The target is the YlqD protein from Bacillaceae.

Target sequence: MRIIQTAVVKKVLTKSEKQSLAQSFKKKYDQALSELEQLKFLLKRAEHQKKAEKILRIRKEIEAKEEQLQQLRFQEEQLTLLPEGTELKVSEVQYEEDLHVGMEWNEKSREIIVENGVVKEIR

Starting nanobody, numbered sequentially along the chain: QVQLVESGGGLVQAGGSLRLSCAASGSISSFGQLGWYRQAPGKERELVAAILRFLGVDYYADSVKGRFTISRDNAKNTVYLQMNSLKPEDTAVYYCAAKGYSSTDRYWGQGTQVTVSS

Here is the predicted structure of the unmutated complex.
């Protein structure tokens, strides 16, 4: 009997990968900050125009953006805890497996470990 | 406001196992970091294990890697620390901690004593 199983793909966090991820968080942070400043400008205009429904909508968007900024800062702080060599789950892949009566049943998902674009280990 | 209460500590012989539990008075699903710290007499408190929600990875200190496993049950609002192959140097007061996004969302339990005899 042939079945489809799922394996977890993990990336080894090298120095360059850690730097790249940190830069990605910084880029997202800077973009969200720019959008927040745009929302603050739109809020001032809506307040001048006394458009109550628009004011309420923009304030909710500002709150969501401020929360996003806090999340990005928190993620960057968490990244500083991770030593080089940490294995981060990045995706899942499917593979075919033949089942036969009498086979061992392994409840753990297989793991594919990738380092610098190369499959390093299959567990 | 969330209260954290640890349990499961005690005296165990070297090579033994213990499972620590941390019961929360409210939802733990919103915290970005759930962890276990420990403090041995005369030493500073150190991070032992943490669930880093948004990075999708669990952190372990080098001294416990491969022996300790952190986990959570959101339905029970509980965080666990499975401690295997215990060593005398694991003797400490173990604290549960939860961190939210805001710098003011930091919560600690009262601690539970773990003593590993040789």

All structures and effects here are computed, not measured, with each design judged at its predicted binding interface.

## Round 1: Q33L

Gln33, in the binder's CDR1, rests against the target's Phe74, and Q33L exchanges its amide for a branched hydrocarbon. The replacement is predicted to be harmful relative to the starting design, which remains the incumbent. The variant has no reliable placement on the target, so contacts cannot explain the loss.

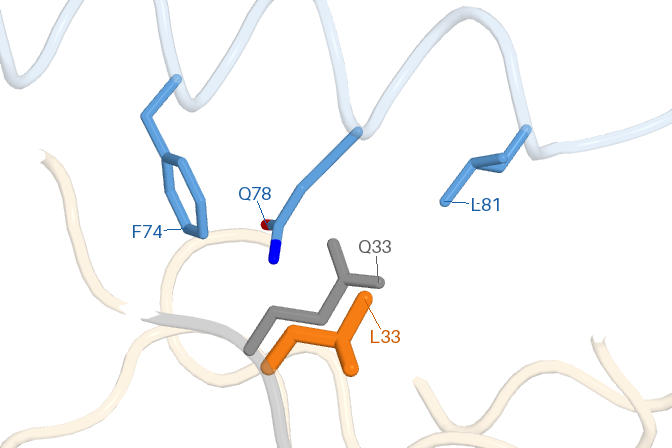
Q33L is shown with target residues Phe74, Gln78 and Leu81, the old side chain in gray, the new one in orange and the target's residues in blue. Each close-up shows one of several predicted models, with close polar atoms joined by dashes; only those that persist from model to model count as bonds in the text.

## Round 2: R53K

R53K keeps the positive charge of CDR2's Arg53, which only grazes the target's Gln78. It is predicted to be harmless, but brings no gain and is not kept. Lysine finds no lasting partner on the target, suggesting that the arginine's glancing contact contributes little.

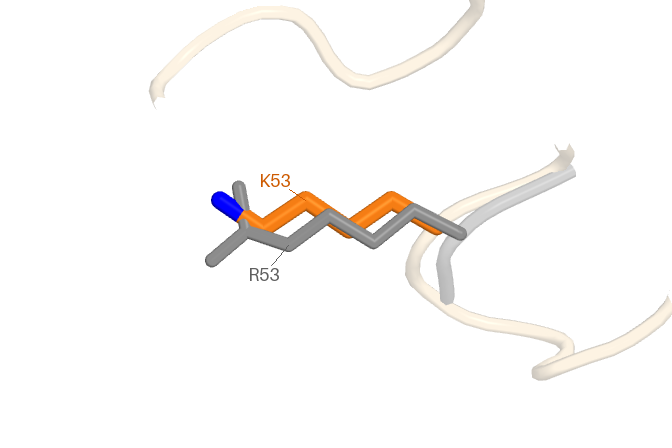
R53K is shown with no target residue near enough to draw.

## Round 3: G32N

The backbone of Gly32 in CDR1 forms a hydrogen bond to the target's Gln78. G32N adds a polar side chain there, and is predicted to be very harmful. No dependable bound arrangement emerges. Glycine may be needed for a close approach, or for a loop shape that larger residues adopt less easily.

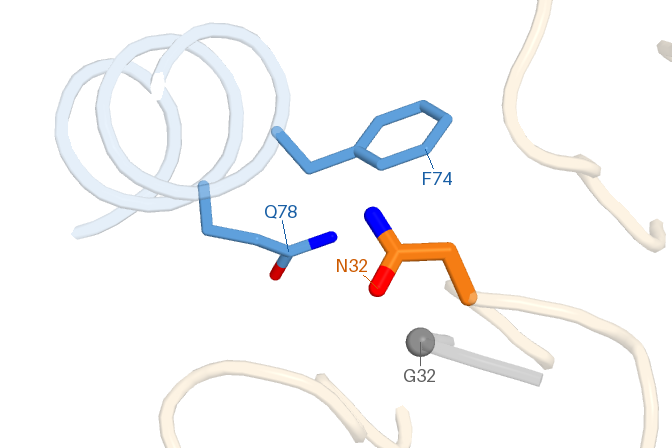
G32N is shown beside the target's Phe74 and Gln78.

## Round 4: K99R

In CDR3, K99R replaces a lysine that lies against the target's Phe74. The predicted effect is neutral, and the incumbent stands. Arginine retains that contact and forms a salt bridge with the target's Glu77, while the binder's Phe54 also reaches Phe74. An exposed charge pair may do little more than repay the cost of displacing water.

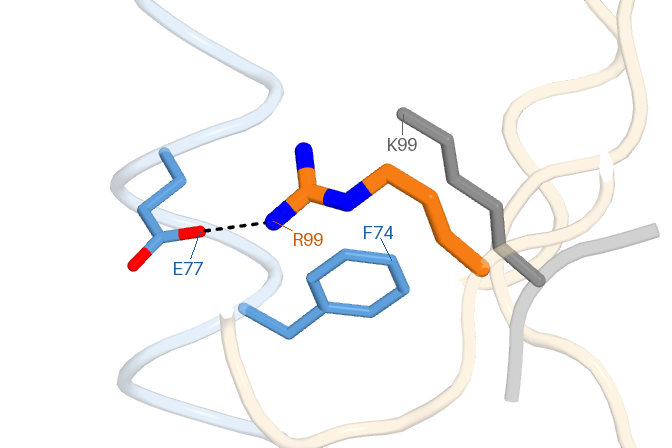
K99R appears with the target's Phe74 and Glu77.

## Round 5: R106Q

Arg106 of CDR3 has no consistent contact with the target, and R106Q removes its charge. The change is predicted to be harmless, with no advantage to carry forward. Glutamine likewise stays unengaged, which probably explains the tolerance. Contact between the binder's Phe54 and the target's Phe74 again appears without a net benefit.

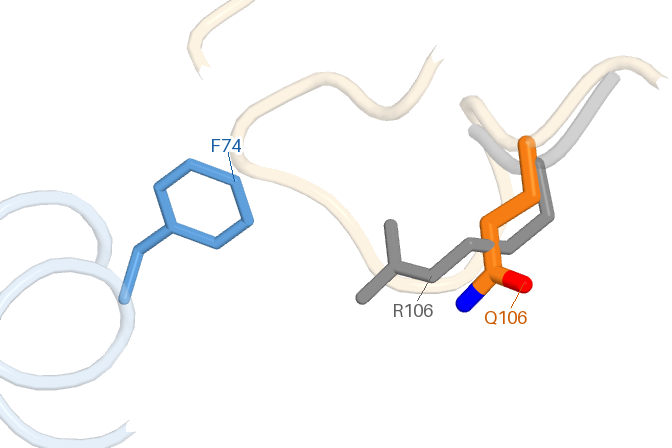
R106Q is shown with the target's Phe74.

## Round 6: L52R

L52R puts a long, charged side chain in place of CDR2's Leu52, which nestles against the target's Gln78 and Leu82. This is predicted to be severely harmful. The variant cannot be placed with confidence, plausibly because a partly hydrophobic patch offers poor surroundings for a charge.

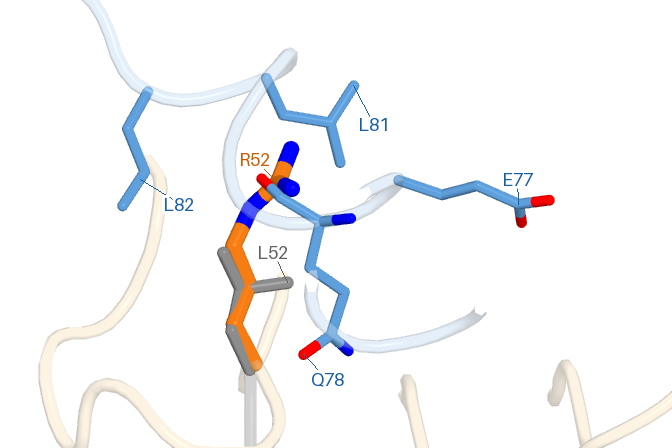
L52R is laid onto the earlier design's pose, with the target's Glu77, Gln78, Leu81 and Leu82.

## Round 7: Y59F

Tyr59 in CDR2 brushes the target's Leu81 and Pro83. Removing its hydroxyl with Y59F is predicted to be harmless but no improvement, so tyrosine stays. Phenylalanine keeps only a light touch on Leu81, and the hydroxyl seems dispensable in this design.

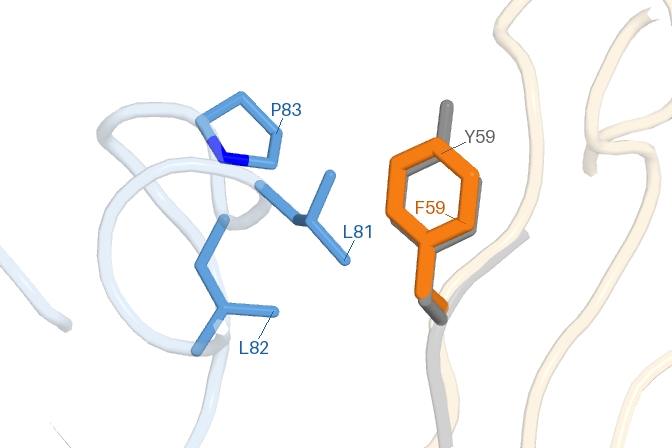
Y59F appears beside the target's Leu81, Leu82 and Pro83.

## Round 8: L52Q

L52Q sets an uncharged amide where the binder's Leu52 meets the target's Gln78 and Leu82. The replacement is predicted to be very harmful, and yields no trustworthy pose. Since glutamine and arginine both fare badly, loss of leucine's hydrophobic fit is a likelier cause than charge alone.

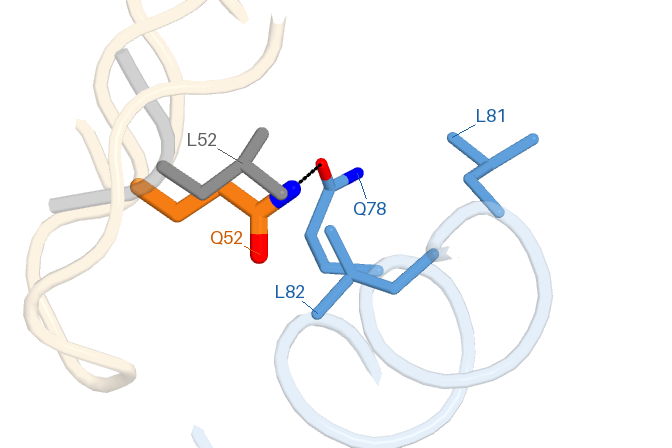
L52Q is shown with the target's Gln78, Leu81 and Leu82.

## Round 9: Y101A

Tyr101 of CDR3 leans on the target's Gln71 and Phe74, and Y101A cuts its side chain back to a methyl group. This is predicted to be very helpful, and the variant becomes the incumbent.

Alanine only skims the target's Gln70 and Phe74, and the gains appear in CDR2. The binder's Leu52 now reaches the target's Leu81, while its Phe54 meets Phe74 and makes a backbone hydrogen bond to the target's Gln75. The bulky tyrosine may have kept CDR2 from settling against the helix. A residue can make contacts of its own and still hinder the interface as a whole.

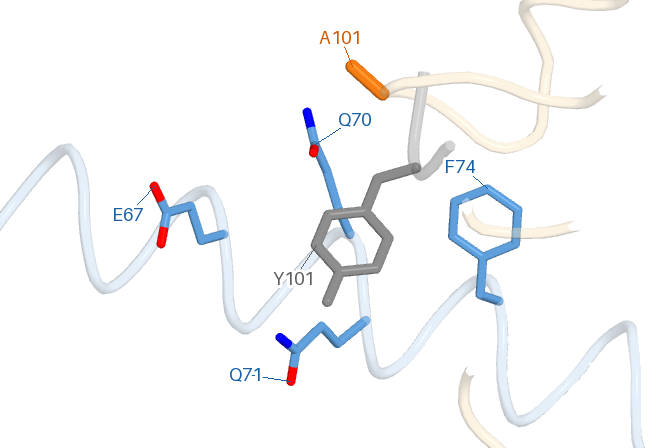
Y101A is shown with the target's Glu67, Gln70, Gln71 and Phe74.

## Round 10: L55F

In the new incumbent, CDR2's Leu55 touches the target's Phe25, Gln75, Gln78, Leu79 and Leu82. Enlarging it with L55F is predicted to be neutral, and leucine is retained.

The ring gains the target's Leu88 and gives up Gln75. The binder's Phe54 picks up Phe25 but loses the target's Gln71 and Phe74, along with its backbone bond to Gln75, while the binder's Gln33 gains contact with Phe74. These gains and losses appear to cancel.

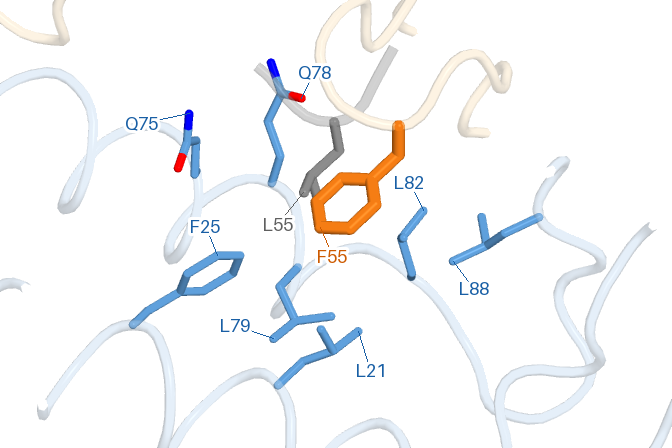
L55F is shown among target residues including Phe25, Gln78, Leu79, Leu82 and Leu88.

## Round 11: Q33T

Q33T shortens the binder's Gln33, which in the incumbent hydrogen-bonds to the target's Gln78. A harmful effect is predicted.

Threonine preserves that bond, but CDR3's contacts shift. Lys99 and Ser103 come off the target's Phe74, and Ser103 loses a hydrogen bond to the target's Glu77. Closer packing by the binder's Ala101 and a backbone bond from its Leu55 to Gln78 do not compensate. With leucine also unfavorable, glutamine's combination of reach and polarity may be what matters.

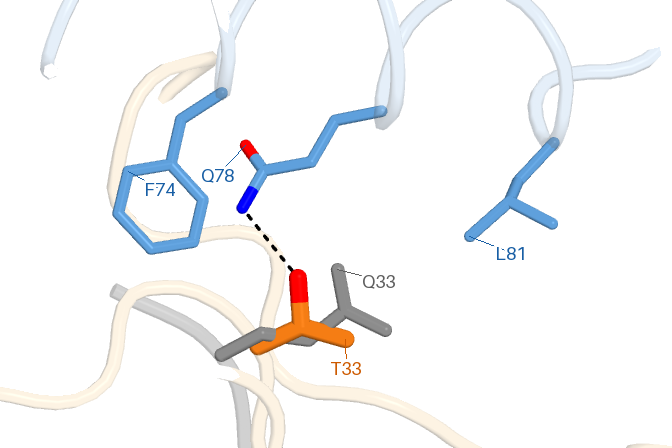
Q33T appears with the target's Phe74, Gln78 and Leu81.

## Round 12: F54M

Phe54 in CDR2 lies across the target's Gln71, Phe74 and Gln75, with backbone hydrogen bonds to Gln75 and Gln78. F54M trades its rigid ring for a flexible, still hydrophobic chain. The replacement is predicted to be helpful and joins Y101A in the incumbent.

Methionine keeps all those interactions and adds packing against Gln78. The binder's Leu55 gains a backbone bond to Gln78 while losing the target's Leu82, and its Gln33 regains Phe74. A pliable side chain probably follows the helix surface more easily than the ring does.

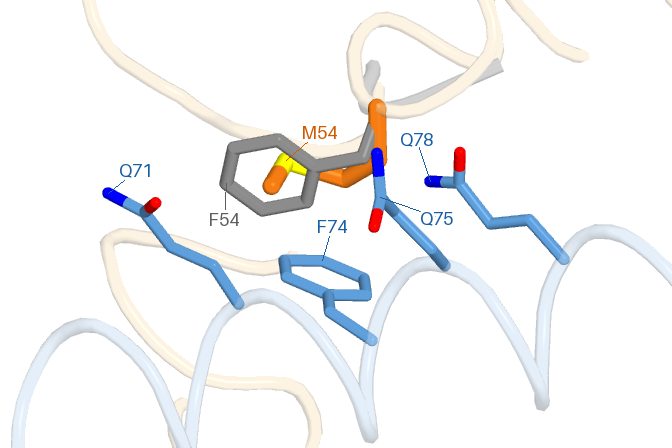
F54M is shown with the target's Gln71, Phe74, Gln75 and Gln78.

## Round 13: L52Q

The binder's Leu52 now sits against the target's Gln78, Leu81 and Leu82. In this setting, L52Q is again predicted to be severely harmful, with no credible bound pose. The improvements elsewhere apparently do not relieve the need for a nonpolar partner to those two target leucines.

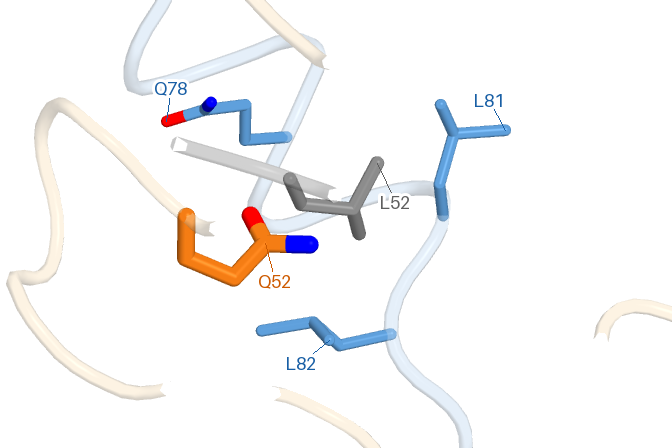
L52Q appears beside the target's Gln78, Leu81 and Leu82.

## Round 14: Y59I

Y59I substitutes a beta-branched aliphatic side chain for the binder's Tyr59, which now rests on the target's Pro83. It is predicted to be very harmful.

Isoleucine contacts the target's Leu81 instead, and the binder's framework residue Leu47 loses its own contact there. The hydrogen bond from the binder's Gln33 to the target's Gln78 also disappears, although Ala101 in CDR3 packs more closely. Aromatic rings sit well against proline, and removing this one may unsettle the neighboring contacts.

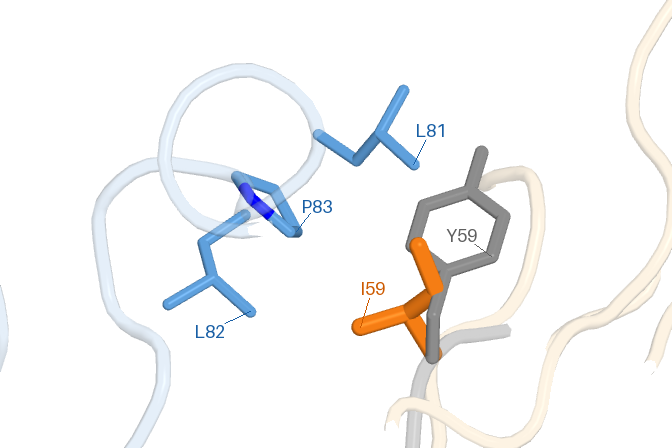
Y59I is shown with the target's Leu81, Leu82 and Pro83.

## Round 15: Y59L

Y59L places leucine where the binder's Tyr59 meets the target's Pro83. This is predicted to be harmful, though less so than isoleucine. Leucine makes only glancing contact with the target's Leu81, Leu82 and Pro83, and the binder's Leu47 again parts from Leu81. Given the earlier tolerance of phenylalanine, the position seems to need a ring more than hydrophobicity alone.

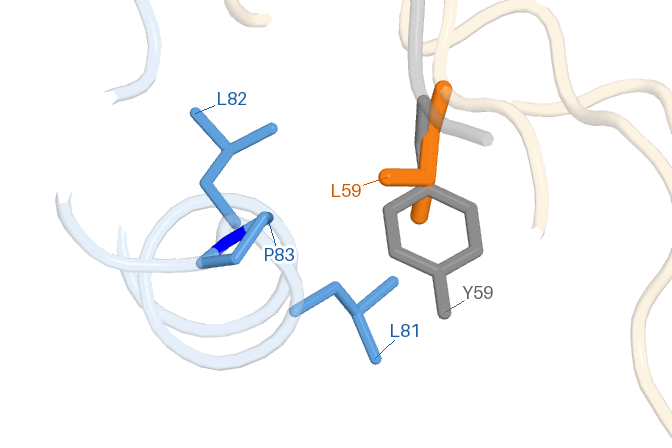
Y59L appears with the target's Leu81, Leu82 and Pro83.

## Round 16: G32S

G32S adds a small hydroxyl-bearing side chain to the binder's Gly32, whose backbone bonds to the target's Gln78. The predicted effect is very harmful.

Serine keeps the bond and presses against the target's Phe74 and Glu77. The binder's Gln33 leaves Phe74 and Gln78 for the target's Leu81 and the backbone of Glu77, and Lys99 in CDR3 also loses Phe74. Together with the asparagine result, this suggests that even a small side chain here disturbs the fit.

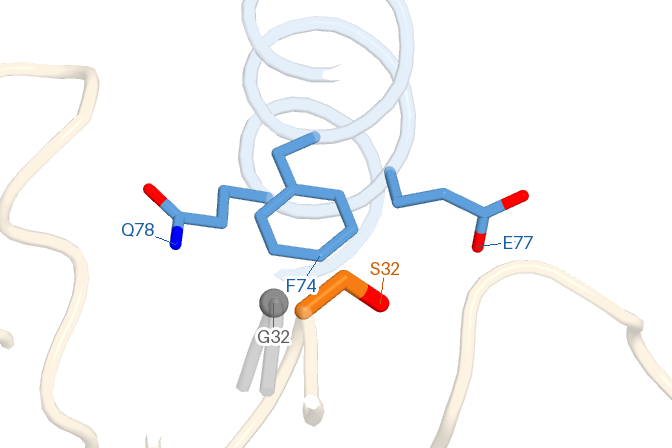
G32S is shown with the old binder laid onto the new pose, beside the target's Phe74, Glu77 and Gln78.

## Round 17: L55F

L55F now comes next to Met54, where the binder's Leu55 touches the target's Phe25, Gln75, Gln78 and Leu79 and has a backbone bond to Gln78. The replacement is predicted to be harmful, and the incumbent stands.

Phenylalanine reaches the target's Leu82 and Leu88 but gives up Gln75 and the backbone bond. The binder's Gln33 also loses its bond to Gln78, and Met54 loses the target's Gln71 and its backbone bond to Gln75, though Ala101 in CDR3 gains packing. In both rounds the ring seems to trade hydrogen bonds for hydrophobic contact, and here more bonds are lost.

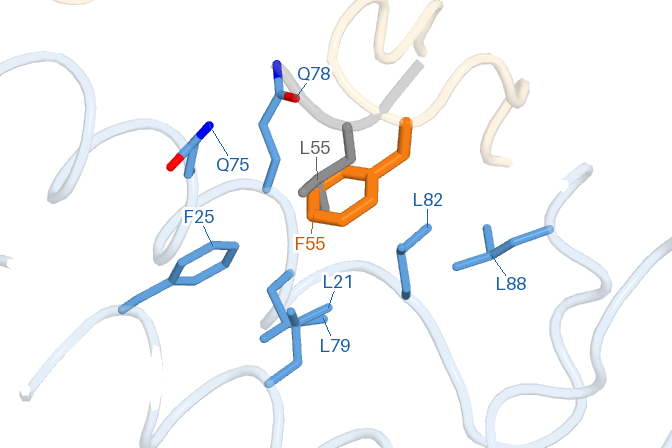
L55F appears among target residues including Phe25, Gln75, Gln78, Leu82 and Leu88.

## The final design

The best design is F54M+Y101A, predicted to be a large improvement on the start, with moderate confidence in its modelled interface.

Final sequence: QVQLVESGGGLVQAGGSLRLSCAASGSISSFGQLGWYRQAPGKERELVAAILRMLGVDYYADSVKGRFTISRDNAKNTVYLQMNSLKPEDTAVYYCAAKGASSTDRYWGQGTQVTVSS

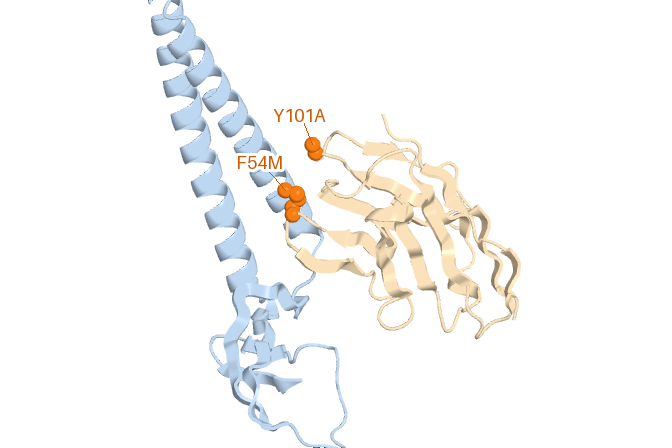
The whole final complex is shown with the target in pale blue, the binder in pale orange and the side chains of F54M+Y101A as orange spheres.

## What the target wants

The predictions favor a binder that lies closely along the target's helical surface from Gln70 to Leu81 and covers the adjoining hydrophobic residues. The target's Gln78 is the polar center, hydrogen-bonded by the binder's Gln33 and the backbones of Gly32, Met54 and Leu55. The target's Phe74 is surrounded by the binder's Gln33, Met54, Lys99 and Ser103.

CDR2 carries most of the packing. It does best with leucine at 52, flexible methionine at 54, leucine at 55 and an aromatic ring at 59, facing the target's Pro83. Elsewhere in the binder, the favored choices are glycine at 32, glutamine at 33 and a small residue, alanine, at 101, while lysine and arginine serve about equally at 99. The binder's Leu47, Val57, Ser102 and Ser103 also make contact, but their preferences are untested.

The predictions argue against a side chain at 32, leucine or threonine at 33, polar or charged residues at 52, aliphatic residues at 59, and phenylalanine at 55 beside Met54. Added contact tends not to pay when it comes at the expense of the hydrogen bonds to the target's Gln75 and Gln78.